# A nanobody against a Pam3 gp18 domain protein

The target is a Pasteurellaceae protein containing a cyanophage baseplate Pam3 plug gp18 domain, and the sequence here may be just one domain of it. The site combines its N-terminus, several strands and nearby loops, and an acidic stretch toward the C-terminus.

Target sequence: MFTIQLANKNDFITEVNFDDEVFFLHFSWNDTLSFWTLAIENAYNDELASNIVLLPNRPLIEPIRREALPLGELIIVREDNQQIIGRDDFVSGQATLIYIEVDDELPFFA

Starting nanobody: EVQLVESGGGLVQPGGSLTLSCAASGFTFNNYDMAWYRQAPGKKRELVAGILYNGPKLYMDSVKGRFTISRDNAKNSVYLQMNSLRAEDTAVYYCAASYEGNSGERYWGQGTLVTVSS

This is the structural model for those sequences.
Amino acid sequence: MFTIQLANKNDFITEVNFDDEVFFLHFSWNDTLSFWTLAIENAYNDELASNIVLLPNRPLIEPIRREALPLGELIIVREDNQQIIGRDDFVSGQATLIYIEVDDELPFFA
Amino acid sequence: EVQLVESGGGLVQPGGSLTLSCAASGFTFNNYDMAWYRQAPGKKRELVAGILYNGPKLYMDSVKGRFTISRDNAKNSVYLQMNSLRAEDTAVYYCAASYEGNSGERYWGQGTLVTVSS
């Protein structure tokens, strides 16, 4: 698993490498309703998912699972009892986005 | 040279406890996400627990409340305290390190065997 670095902007796209496949993650802050959304595109900019509301400590991909999506899982880690992710919570480190890779055979079984 | 060296594996009875350790060298430990993975015979590798570079922890559901991950940045080490061990916890346990930031520079240890058996 690894942390995904997010920009300090209301709207941005970040390129990620998930299980040796390139995806684009589009983050948008809804200032009116005060929440983050995510859209996921493949390397060809085909939209795979949109309007994923970002909530902490739950799988983001498994509820919408289909073949074209990343094989692993996206989770936003938050150790306090907050059930939302504020505009600045990624930048402050109060919320952290991670990717958990799909399970794999290890080459070194000693 | 980057190295991750696991230790603390062994044979333990059901309900017993073990502490796994992973000593890291050859990189800036404080900037890395650390994790324990395990692989049982005939199964895929799975994430057991993680501790992020900035301190947050996560656990797979089957180990929550039984396992505790921790890190000591001064000793370049990560630990897994395993309590209330069950037969299904039998696996080779691997320490892993990943650089935070969207690209998967990853390092793996050689693994340490944990056997939970009467």

All structures here are predicted, and each outcome is computed from the modelled interface rather than measured. Numbering is sequential along each chain, with no antibody scheme. Each variant edits the running best, initially the starting nanobody.

## The target's N-terminus and acidic loops

What happens with A35W and G101Q, where binder A35 grazes target M1 and binder G101 shares a backbone hydrogen bond with target T3? The modelled interface deteriorates sharply. No reliable pose emerges, perhaps because one or both larger side chains lack room.

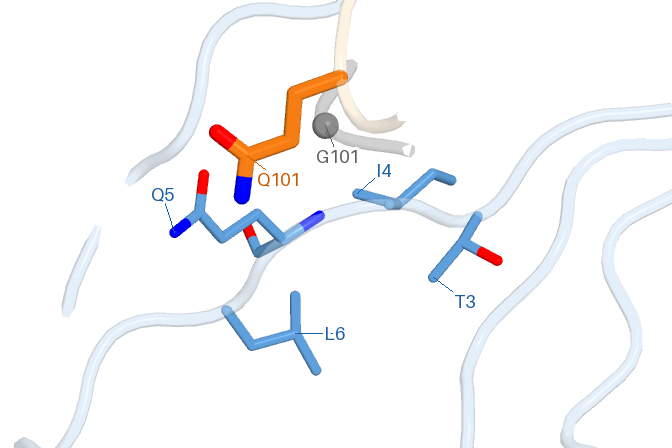
G101Q overlaid on the earlier pose, with the old residue gray, the new one orange and target T3, I4, Q5 and L6 blue. Dashes in these pictures mark polar contacts in a single prediction; the text follows the consensus of the predictions, so the two can differ.

How do K57D and R106G fare, given that binder K57 hydrogen-bonds through its backbone to target E79, and binder R106 forms a salt bridge with target E101? They are computed to be highly unfavorable, leaving the binder's placement uncertain. Removing two positive charges and adding a negative one probably suits these acidic loops poorly.

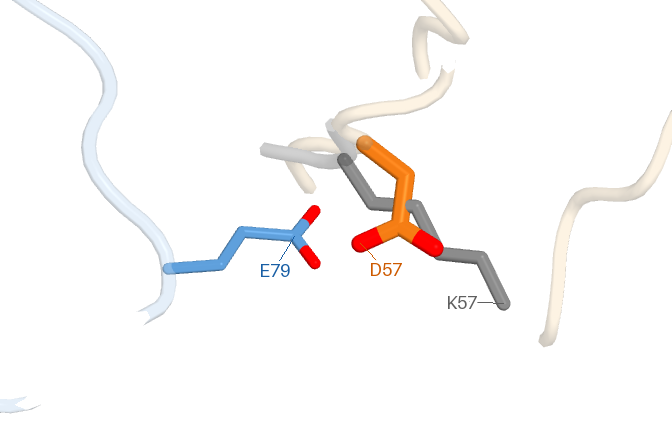
K57D beside target E79.

Binder D33 hydrogen-bonds to target T3, N102 to target T14, and R106 pairs with target E101, so what follows from D33Y, N102S and R106Q? The modelled interface deteriorates greatly, with no dependable pose. Several polar contacts are at risk together, so no single edit can be blamed.

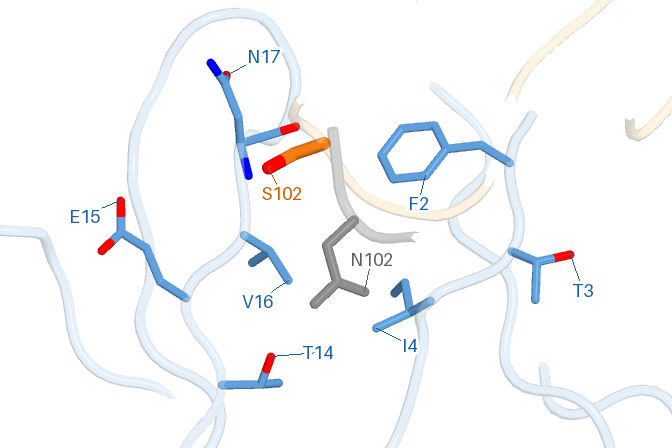
N102S overlaid on the earlier pose near target T14, E15, V16 and N17.

## The CDR2 and CDR3 loops

What about N54S and K57L, at binder residues that hydrogen-bond to target T96 and E79, respectively? This pair is computed to be unfavorable. Binder L57 keeps the backbone bond, but S54 hardly reaches target T96, and binder L52 loses target V77. Serine may be too short to replace asparagine's hydrogen bond.

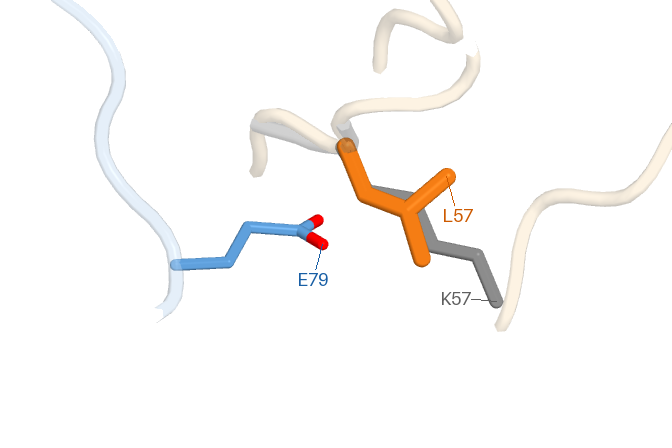
K57L next to target E79.

How does CDR3 respond to S98W, G101L and N102I, whose original residues hydrogen-bond to target M1, T3 and T14, respectively? The modelled interface deteriorates severely. The complex cannot be predicted with confidence, plausibly because bulky hydrophobic groups disrupt a close-fitting polar network.

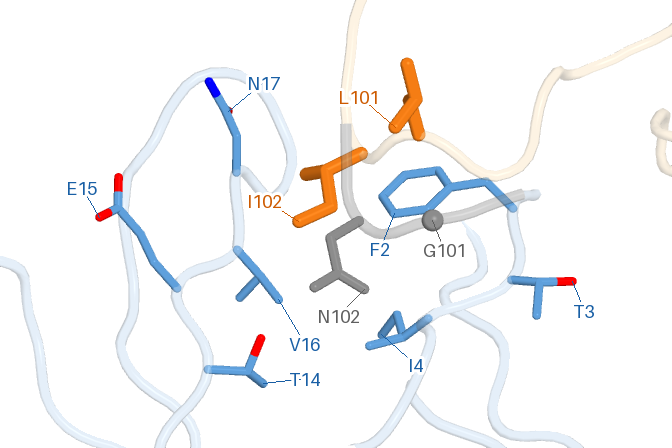
N102I and G101L with target T3, T14, V16 and their neighbours.

What comes of L52H and P56W, where binder L52 rests against target M1, V77, T96 and I98, and binder P56 against target E79? The combination is computed to be very unfavorable and yields no trustworthy pose. Histidine may fit the largely hydrophobic patch poorly, though tryptophan could also interfere.

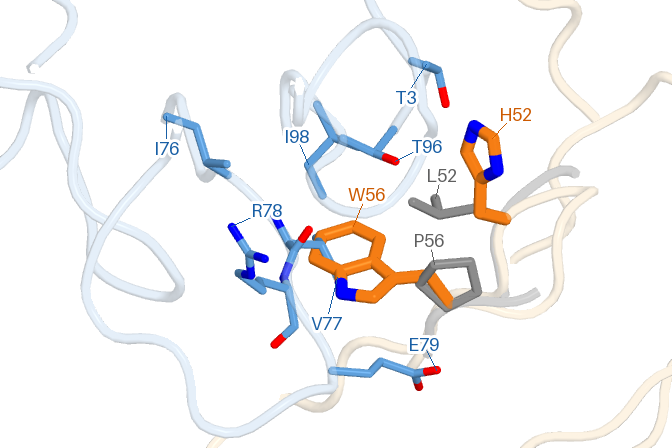
P56W and L52H overlaid on the earlier pose near target V77, E79, T96 and I98.

And K57T with E100A, replacing the lysine whose backbone bonds to target E79 and the glutamate lying against target T3? The modelled interface improves, making this the running best. Binder T57 keeps the backbone bond and adds a side-chain hydrogen bond to target E79, while the backbone of binder A100 bonds to target Q5. Either new bond may help, as may shedding a negative charge against an acidic target.

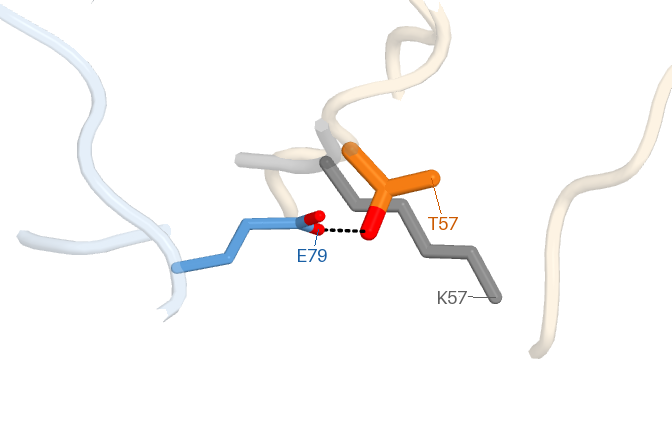
K57T with target E79.

What do D33Y and N102L do, now that binder D33 hydrogen-bonds to target T3 and binder N102 to target Q5, T14, E15 and N17? The modelled interface deteriorates drastically, and no convincing pose remains. Leucine's side chain cannot hydrogen-bond and tyrosine may crowd the target's N-terminus, so either could be responsible.

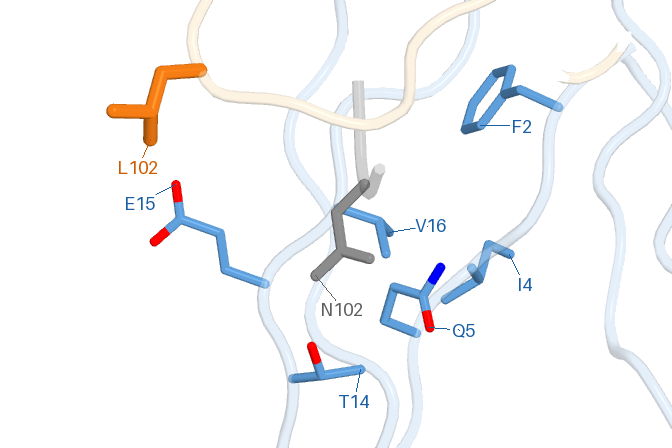
N102L overlaid on the earlier pose among target Q5, T14, E15 and V16.

Binder I51 skims target M1, Y53 touches target T3 and hydrogen-bonds to target Q5, and L58 contacts target M1, I98 and A110. How do I51V, Y53F and L58V compare? Together they are computed to be favorable, and all are carried forward. Binder V51 has no lasting target contact, F53 keeps only target T3, and V58 meets target V77, while binder Y37 loses target D104. These contacts do not readily explain the gain.

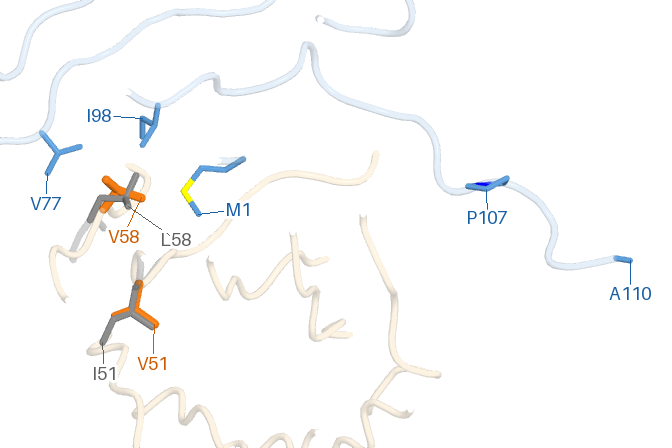
L58V and I51V with target M1, V77, I98 and A110.

What if L52Y, N102H and G104F replace the leucine on the hydrophobic patch, the asparagine bonded to target T14 and nearby backbone, and a glycine grazing target F2? The modelled interface deteriorates steeply. No pose is reliable, suggesting that at least one new ring is hard to accommodate.

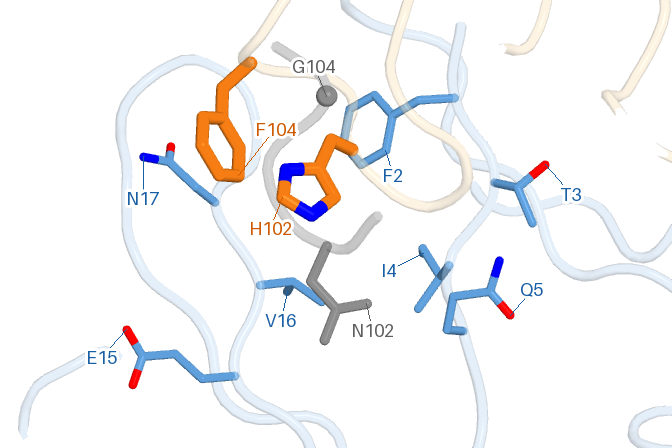
N102H and G104F overlaid on the earlier pose near target F2, Q5, V16 and N17.

## Around target M1, F2, T3 and T96

Where do G50S and N54I lead, when binder G50 scarcely meets target M1 and binder N54 hydrogen-bonds to target T96? They are computed to be strongly unfavorable. Binder S50 now touches target M1, and I54 lies against target G93 and T96 without the hydrogen bond. Binder D33 also loses target F2, and binder R45 loses target D104 and L106. The added packing apparently cannot offset these losses.

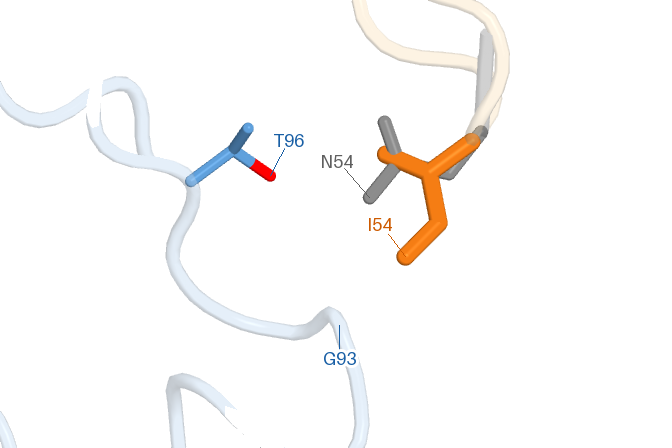
N54I beside target G93 and T96.

What is the effect of D33E and F53Y, where both binder residues touch target T3 and the aspartate also hydrogen-bonds to it? The modelled interface deteriorates greatly. Both replacements keep the same contacts, which leaves the result unexplained, although glutamate's extra length might strain the fit.

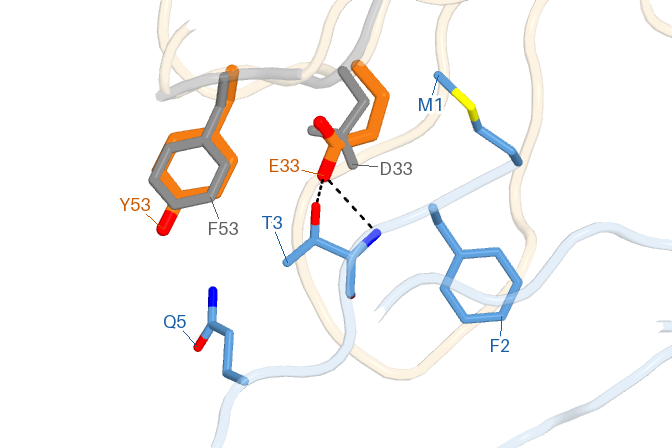
D33E and F53Y with target M1, F2, T3 and Q5.

Binder N54 bonds to target T96, S98 bonds to the backbone of target M1, and S103 brushes target F2 and N17. How do N54S, S98F and S103V turn out? The set is computed to be highly unfavorable. Binder F98 rests on target M1 and F2, but the hydrogen bonds from positions 54 and 98 vanish, as does that from binder N102 to target E15. The lost bonds probably outweigh the ring's packing.

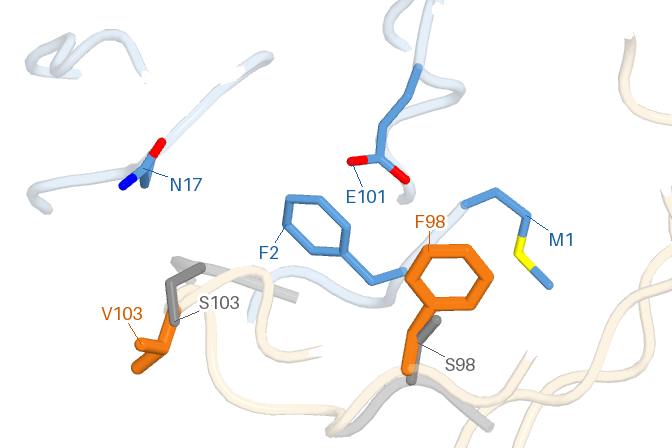
S98F and S103V near target M1, F2, N17 and E101.

What about S98G with S103V, again replacing the serines at target M1 and near target N17? The modelled interface deteriorates, though less severely. Binder G98 makes only faint contact with target M1 and F2, V103 grazes target N17, and binder R45 shifts from target D104 to D103. Losing the hydroxyl at 98 is a plausible cause, but both variants that remove it here also carry S103V.

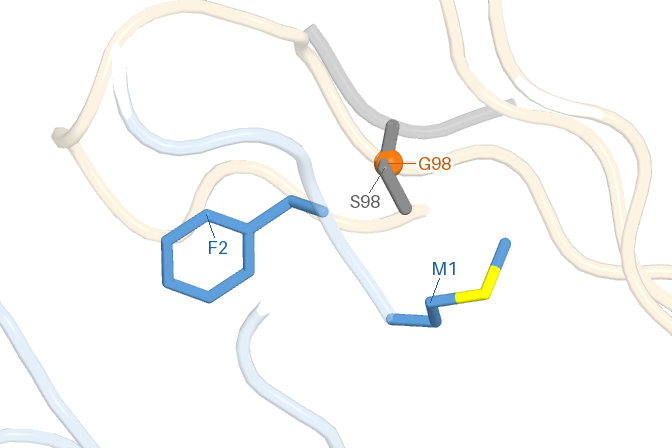
S98G beside target M1 and F2.

## The surfaces near target E79 and N17

How do F53Y and P56K fare, with binder F53 lying against target T3 and binder P56 against target E79? The modelled interface improves, and this variant becomes the running best. Binder Y53 still touches target T3, while K56 stretches across target V77, E79, Q94, A95 and T96 and hydrogen-bonds to the backbone of target G93. Binder L52 loses target V77. The broader contact may explain the gain, although neither edit is tested alone.

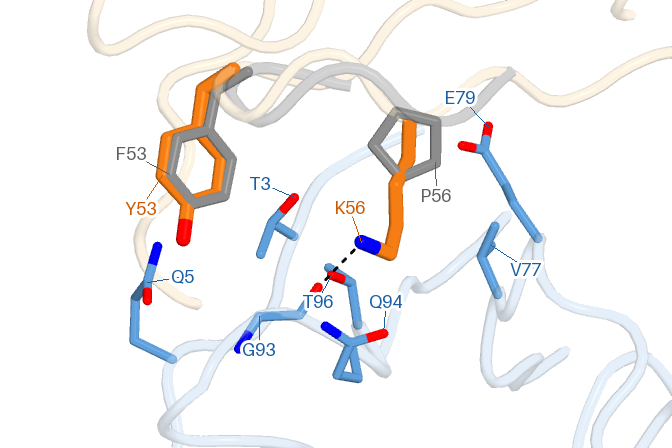
P56K and F53Y with target T3, V77, E79, G93, Q94 and T96.

What results from Y99R, N102Q and G104F, where binder Y99 and G104 lightly touch target F2, and binder N102 bonds to target Q5, T14 and N17? The variant is computed to be unfavorable. Binder R99 remains peripheral, F104 has no stable contact, and Q102 merely grazes target T3. Binder A100 also loses its bond to target Q5. New contacts from binder L52, V58 and G101 seem insufficient to replace the lost hydrogen bonds.

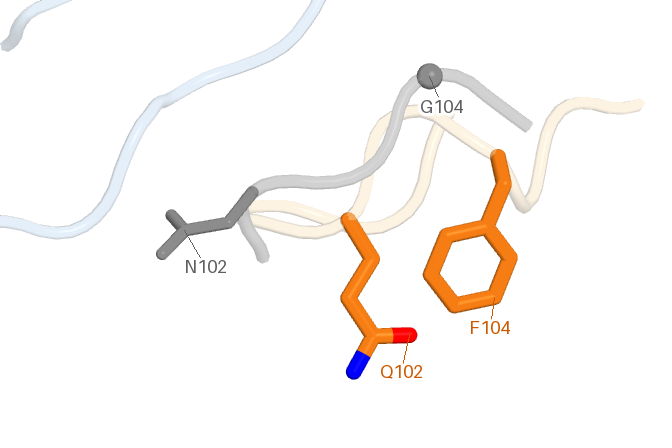
N102Q and G104F, with the earlier binder overlaid on the new pose.

## The interface as a whole

The best design overall carries I51V, P56K, T57 from K57T, L58V and E100A, with position 53 back at tyrosine. Its modelled interface improves greatly on the start and is predicted with confidence.

Final nanobody: EVQLVESGGGLVQPGGSLTLSCAASGFTFNNYDMAWYRQAPGKKRELVAGVLYNGKTVYMDSVKGRFTISRDNAKNSVYLQMNSLRAEDTAVYYCAASYAGNSGERYWGQGTLVTVSS

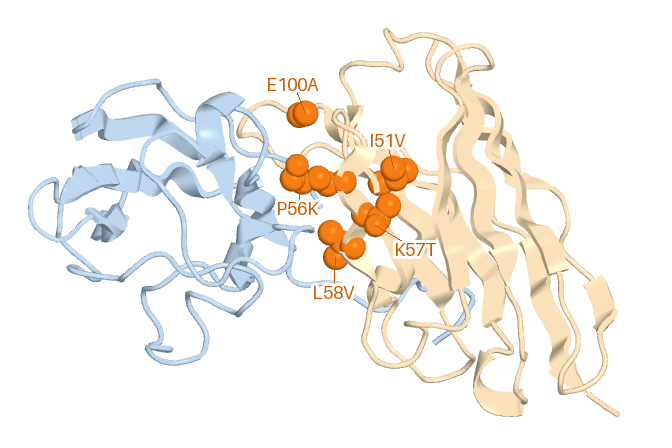
The whole final complex, with the target pale blue, the binder pale orange and side chains that differ from the start as orange spheres.

The predictions favor compact, mostly polar binder residues along the target's N-terminus: D33 and G101 bonding to target T3, S98 to target M1, and A100 to target Q5. They also favor asparagine at binder positions 54 and 102, for hydrogen bonds to target T96 and the target strand around T14.

In CDR2, the favored combination puts aliphatic L52 and V58 on the patch around target M1, V77 and I98, with a long lysine at 56 and a hydrogen-bonding threonine at 57 beside target E79. Binder R106 supplies positive charge for target E101 and D103. In the framework, Y37 bonds to target M1, while Q39, R45, L47 and Y94 cover target I100, L106 and F109.

Because the edits come in groups, advice on single positions is an inference. Taken together, the predictions argue against larger side chains at binder positions 33, 52, 98 and 101, against replacing N54 or N102, and against making the binder more negative opposite the target's acidic loops.